An aspartate on a helix of our target, a DUF86 domain-containing protein from Flavobacteriales, sits beside a patch of leucines and isoleucines and takes hydrogen bonds from the backbone of a nanobody loop. We follow a ranked series of variants of that nanobody. Every structure and outcome here is a computational prediction, and none has been confirmed by experiment.

Here is the target: MKHNLGNLERINHILDAIEKIEIITENISMETFNSNMEKYLSVERLLEIIGEAANHISEEVLYDEDNSTPWKLIIGLRNILSHEYFRVDSKTIYQLATKDIVPLKKEILRIKNKLENN

And here is the starting nanobody: EVQLLESGGGEVQPGGSLRLSCAASGFTFSDYAMSWYRQAPGKQREWVSHIFDNGGTWDAESVKGRFTISRDNAKNTLYLQMSSLRAEDTAVYYCARHEYLLFGAAEVWGQGTLVTVKP

In silico complex, binder last:
Amino acid sequence: MKHNLGNLERINHILDAIEKIEIITENISMETFNSNMEKYLSVERLLEIIGEAANHISEEVLYDEDNSTPWKLIIGLRNILSHEYFRVDSKTIYQLATKDIVPLKKEILRIKNKLENN
Amino acid sequence: EVQLLESGGGEVQPGGSLRLSCAASGFTFSDYAMSWYRQAPGKQREWVSHIFDNGGTWDAESVKGRFTISRDNAKNTLYLQMSSLRAEDTAVYYCARHEYLLFGAAEVWGQGTLVTVKP
């Protein structure tokens, strides 16, 4: 199977962003995060980068299993984070960055391993 | 035991409307983000609409403006109001509970309810 260098590059961008989020949020409380605009805005931008990178990964790579990961939501993160119905506040950003990031990393690593194995 | 039970499917003419319901039991419904998914014959299951635990919603582009997801936490019930139905909306519709706000796969599923839009 021929690896798609563009897909793998985008997957690595997502992993890099996840790892940066993990560093920024290491051992941080919600209260400390909510009061630190530099961390809040940095994490928000990293989440947007994840969505932008996912948008450039082909659908057959992202939907290779019926695991119901909501990739269309993930791809639209920038719009979701700014959408008035899903009011984006630092509490929501904190939950995405400290809780939701865990299953996202697991799924992205699964996809990466599949692409790298012949 | 955790259960999701869909109802409200049926046959409808193009342009018609249906409301799907999903009765949840066995867990604290208000703590979870919920989704509707659908699976047409011979196709992969696809996400349709999502509602966060705080009530915010997001719809797939193919149904935006036609379908409205909602929840009644007092009744432990998720809804999908479907309007302007088209033949391509024919599918089994599934209610799903997400363990996470956004990034996690849905892990609890209902049995599905069939919506048929006559050609």

Numbering is sequential along each chain, with no antibody scheme. The aspartate is target D100, and it bonds to the backbone of binder L101, L102 and F103 in CDR3, whose side chains rest against the target's helices. Binder W47 in the framework, with H50 and W58 in CDR2, gathers around target L73, while framework Y37 and W109 meet target S68. This nanobody is our first running best.

We begin in CDR2 with T to V at position 57, and the swap is predicted to be neutral. The threonine only grazes target Y85, and the valine grazes Y85 and F86. Trading a hydroxyl for a methyl probably matters little this far out, and T57 stays.

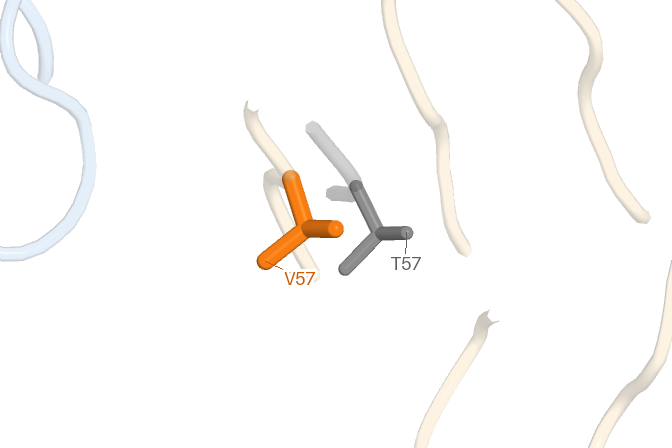
T to V at position 57, with the old side chain gray and the new one orange; target residues, blue in close-ups, are too distant to appear here. Each close-up shows one of several predicted models, with close polar atoms joined by dashes; the discussion ignores those that don't recur across predictions.

The next design pairs T to L at position 57 with G to Y at position 104, and it ranks lower. Binder G104 lightly touches target P70 and P103, but the variant cannot be placed reliably on the target. A ring may not fit where glycine sits, though we cannot separate the two swaps.

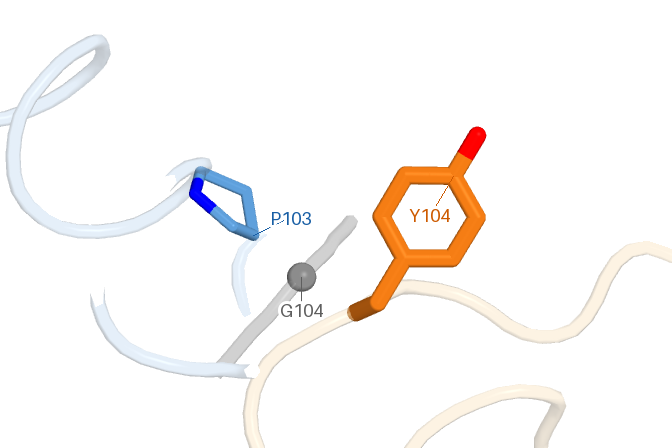
G to Y at position 104, shown with target P103.

With L to T at position 102, the predicted effect is negative. The leucine lies against target L73, L77 and L96, whereas the threonine variant has no dependable modelled position. A shorter, partly polar side chain presumably covers that hydrophobic patch poorly.

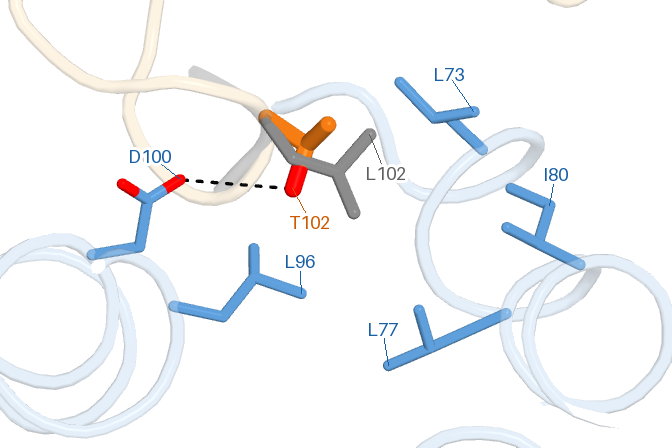
L to T at position 102, among target L73, L77, I80, L96 and D100.

Now take A to F at position 105, which is computed to be strongly unfavorable. The alanine skims target N67, S68 and T69, and with phenylalanine the arrangement of the complex becomes uncertain. This edge seems ill suited to a bulky hydrophobic group.

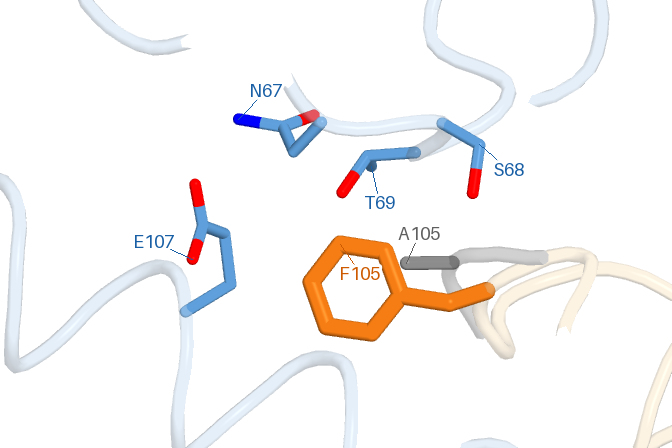
A to F at position 105, with target N67, S68, T69 and E107.

Swapping L to K at position 101 leaves the ranking about the same. Leucine contacts target Q95 and L96; lysine lies along T92 and Q95, hydrogen bonds to Q95 and keeps the backbone bond to D100. Its hydrocarbon stem may stand in for the leucine. The start remains the running best.

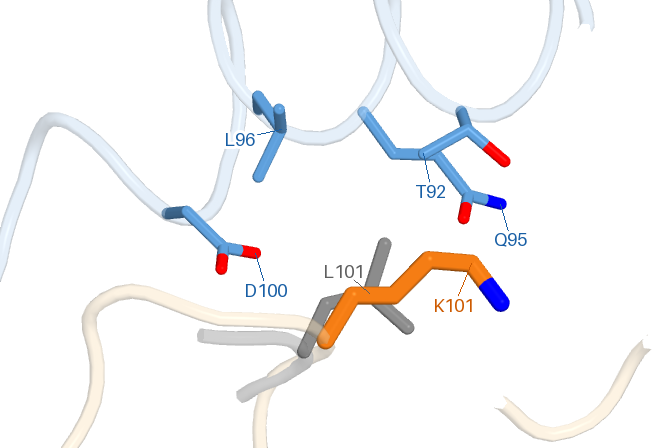
L to K at position 101, beside target T92, Q95, L96 and D100.

Combining G to F at position 104 with A to L at position 105 gives a design that ranks far lower. Both original residues only brush the target, and the variant yields no trustworthy complex. Together with the earlier swaps here, this suggests little tolerance for hydrophobic bulk in this part of CDR3.

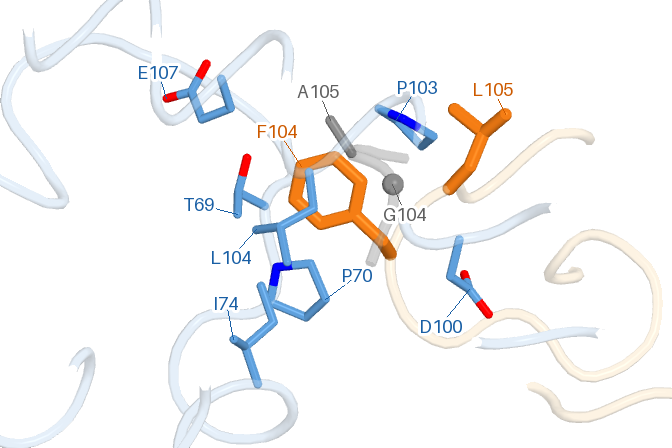
G to F at position 104 and A to L at position 105, with target residues including T69, P70, P103 and L104.

Back in CDR2, W to Y at position 58 is predicted to be beneficial. Tryptophan spans target L73, N79, I80 and H83, while tyrosine settles on L73, G76 and I80. A glycine leaves a shallow hollow on a helix, and the smaller ring may fit it more closely. Binder A105 also comes to rest on target S68. This design becomes the running best.

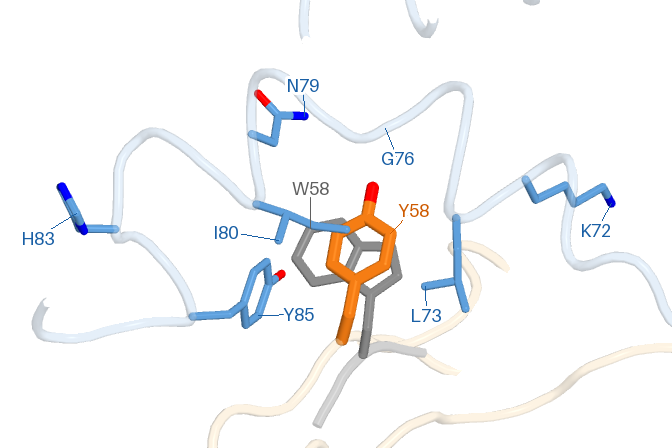
W to Y at position 58, with target residues including L73, G76, N79, I80 and H83.

On that background, A to E at position 105 has essentially no predicted effect. Either side chain contacts target S68. Glutamate is flexible and can turn its charge toward water, which may be why it is tolerated where phenylalanine is not. The swap is not carried forward.

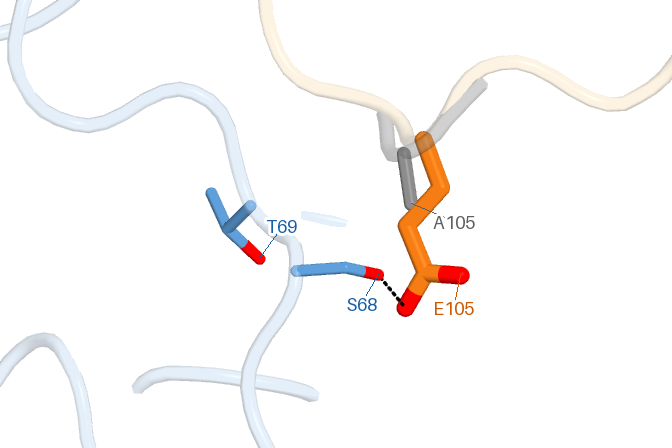
A to E at position 105, next to target S68 and T69.

Next come A to N at position 105 and A to Q at position 106, and the design ranks higher. Position 105 gives up its contact with target S68, and position 106 trades a backbone hydrogen bond to S68 for a glancing touch. Elsewhere, binder Y58 gains target N79, and binder F103 loses target L47 and L96. These contacts do not explain the gain. Both swaps enter the running best.

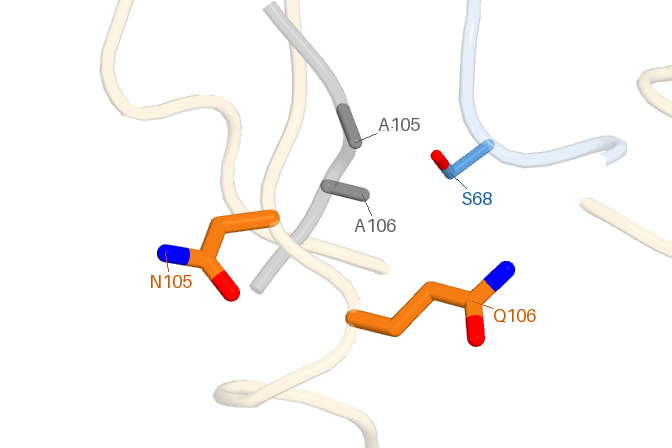
A to N at position 105 and A to Q at position 106 near target S68, with the old binder superimposed on the new pose.

L to A at position 101 is computed to be favorable. Alanine gives up the leucine's contact with target T92 but retains Q95, L96 and the backbone bond to D100. Meanwhile CDR2 engages further: binder F52 meets target V88, binder N54 meets target D89, and binder D53 forms a salt bridge with target K91. The smaller side chain may let the neighboring loop draw closer. A101 joins the running best.

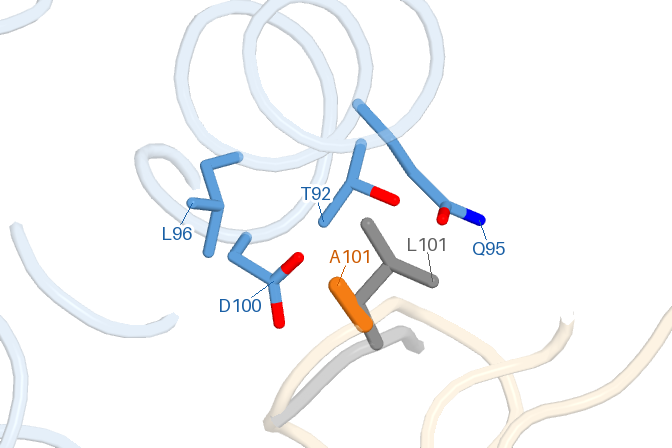
L to A at position 101, facing target T92, Q95, L96 and D100.

For N to S at position 54 together with Y to L at position 58, the predicted effect is negative. Serine keeps target D89 and adds a hydrogen bond to T92, and leucine adds target L73 and L77 to the tyrosine's G76 and I80. But binder F52 loses target I80 and V88, and binder L102 loses target L77. The losses next door may outweigh the local gains, although neither swap can be blamed alone.

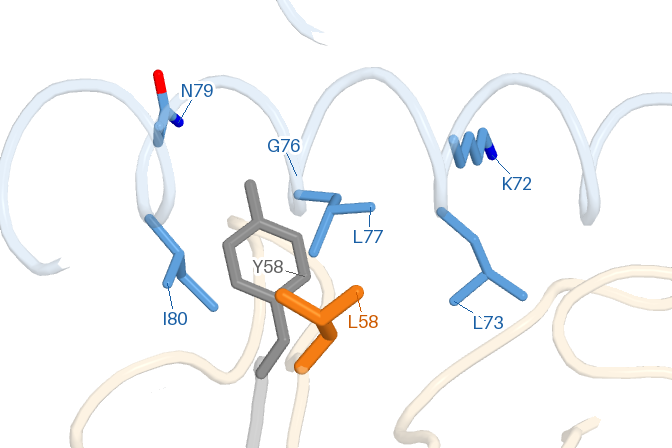
Y to L at position 58, with target residues including L73, G76, L77 and I80.

L to N at position 102 is predicted to be strongly deleterious. In the running best, this leucine nestles among target L73, I74, L77, L96 and D100; with asparagine, no reliable complex emerges. The two are similar in size, so the likely cost is burying a polar amide among hydrocarbon side chains.

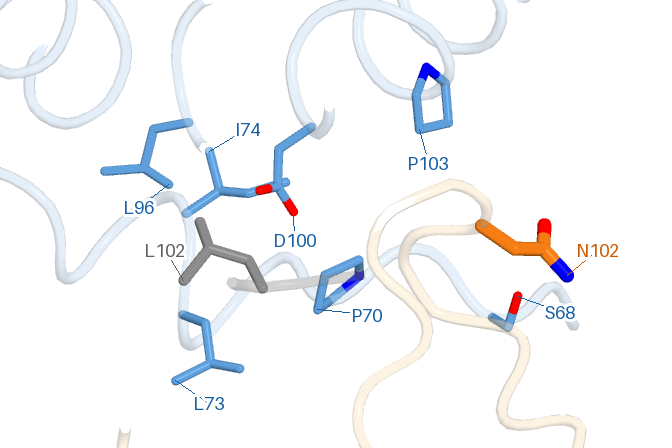
L to N at position 102, with the variant overlaid on the earlier pose near target L73, I74, L96 and D100.

Going back from N to A at position 105 makes no appreciable difference to the ranking. Neither residue holds a lasting contact with the target. That points to Q106 as the likelier source of the earlier paired gain, though the background has since changed. N105 stays.

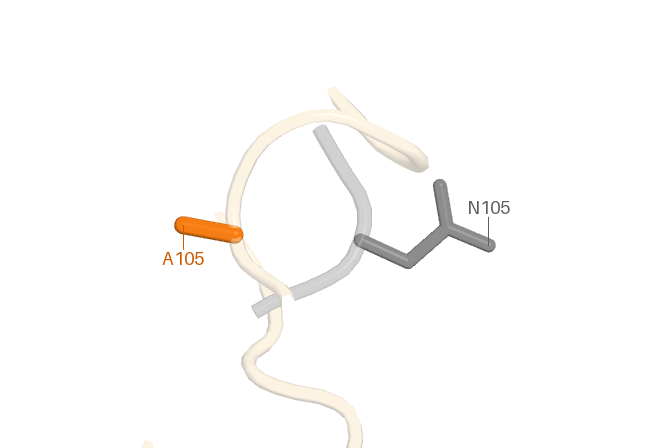
N to A at position 105, with no target residue near enough to show.

The design with L to F at position 102 ranks far lower. Phenylalanine still reaches target L73, I74, L77 and L96, adds I80 and preserves the backbone bond to D100, so the contacts alone do not account for the drop. My inference is that this pocket selects for leucine's shape as well as its hydrophobicity.

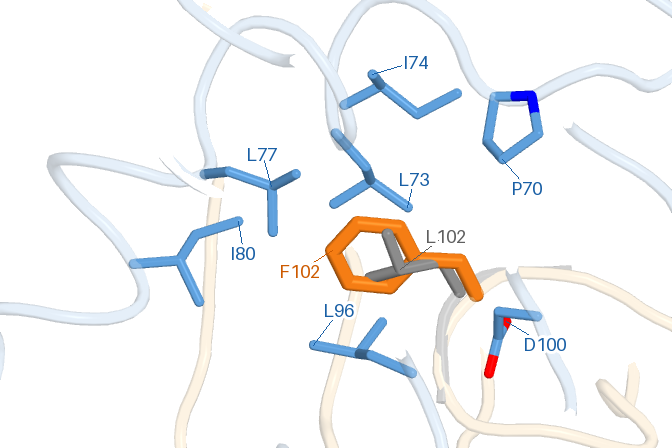
L to F at position 102, among target residues including L73, I74, L77, I80 and L96.

A to V at position 101 is predicted to be neutral. Valine keeps the alanine's contacts and adds target T92, while binder F52 loses target V88 and T92 and binder N54 loses target D89. Gain and loss appear to cancel, and the running best keeps its alanine.

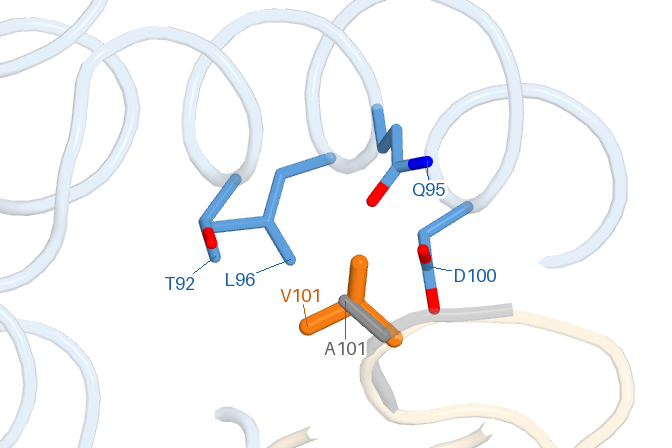
A to V at position 101, with target T92, Q95, L96 and D100.

A to N at position 101 is computed to be highly unfavorable. The alanine's contacts with target Q95 and L96 disappear, and its backbone bond to D100 gives way to a faint touch. Polarity alone is an unlikely cause, since lysine is tolerated in an earlier design. Asparagine holds its polar group close to the backbone, where it may disturb the loop's seating.

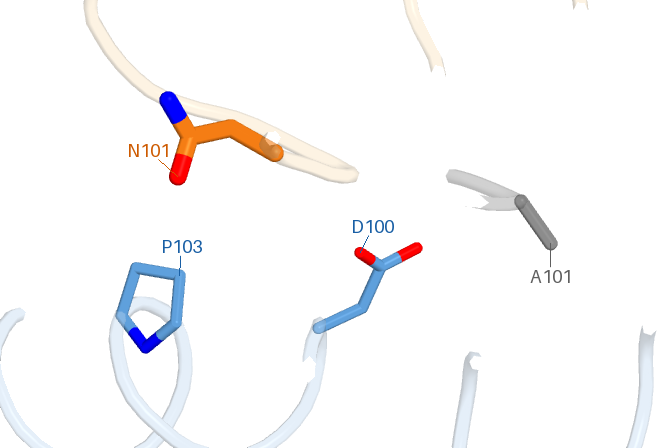
A to N at position 101 near target D100 and P103, with the old binder superimposed on the new pose.

Now pair D to Y at position 59 with Y to G at position 100, and the predicted effect is strongly negative. Position 59 makes no stable target contact either way. Binder Y100 lies across target K99, D100 and P103, whereas glycine merely brushes K99 and D100, and binder W47, F52 and N54 lose contacts too. Removing the ring and loosening the loop is the plausible cause, but no design isolates it.

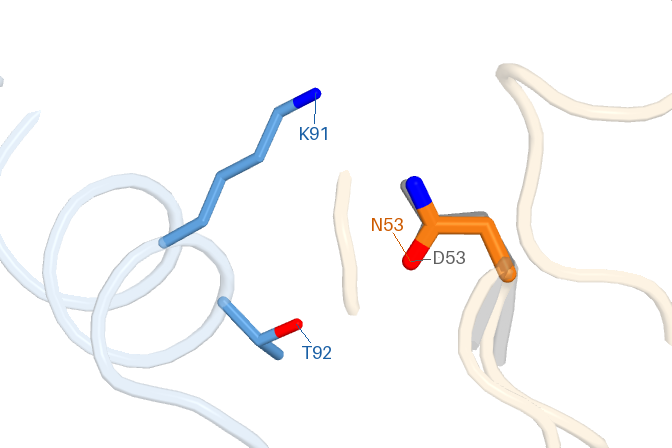
D to N at position 53, with target K91 and T92.

Taken in its proper place, just before that pair and against the same running best, D to N at position 53 ranks about the same. The aspartate bridges to target K91 but also lies near the like charge of target D89, while asparagine only grazes T92. Attraction and repulsion probably vanish together, and D53 stays.

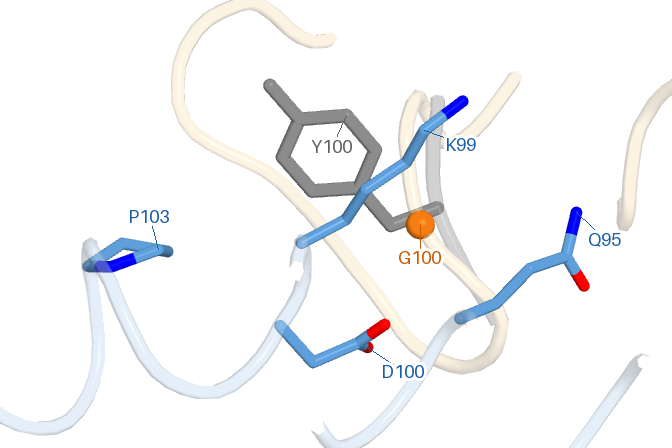
Y to G at position 100, with target Q95, K99, D100 and P103.

N to D at position 54 with A to S at position 101 is predicted to be severely deleterious. Binder N54 rests on target D89 and binder A101 on target Q95 and L96, but the variant cannot be positioned with any assurance. The new aspartate may repel D89, and serine brings a polar group near the backbone beside L96. Either or both could be responsible.

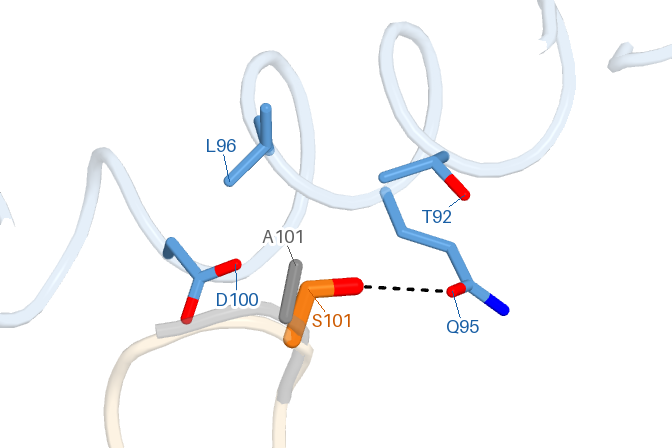
A to S at position 101, with target T92, Q95, L96 and D100.

The best design overall carries Y58, A101, N105 and Q106. It ranks far higher than the start, and its interface is predicted with confidence.

Its sequence is: EVQLLESGGGEVQPGGSLRLSCAASGFTFSDYAMSWYRQAPGKQREWVSHIFDNGGTYDAESVKGRFTISRDNAKNTLYLQMSSLRAEDTAVYYCARHEYALFGNQEVWGQGTLVTVKP

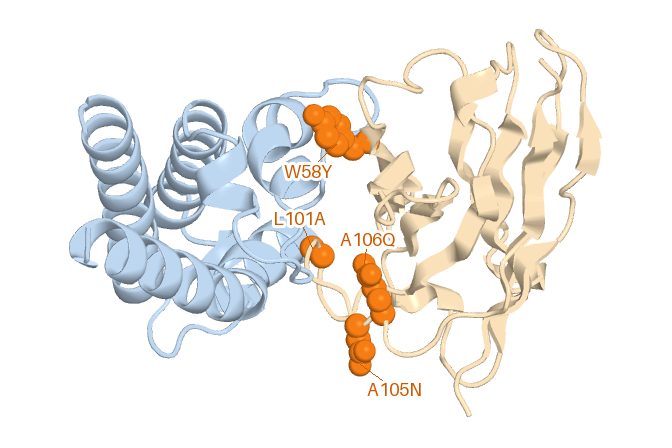
The whole final complex, with the target pale blue, the binder pale orange and side chains that differ from the start as orange spheres.

So what does this target want? The predictions favor a CDR3 whose backbone at positions 101 to 103 bonds to target D100, with aromatic Y100 and F103 lying against the surrounding surface. Binder position 102 calls for leucine in the pocket of target L73, I74, L77 and L96, since threonine, asparagine and phenylalanine all rank lower. Position 101 does best small and nonpolar, as alanine or valine.

Around that core, the predictions favor tyrosine at binder position 58 over target G76 and I80, and probably glutamine at 106, with binder W47, H50 and F52 supplying further packing. Positions 53 and 57 accept conservative swaps, and 105 accepts alanine, asparagine or glutamate. They argue against hydrophobic bulk at 105 and asparagine at 101 and, on the weaker evidence of paired swaps, against rings at 104, glycine at 100 and an acidic residue at 54 facing target D89.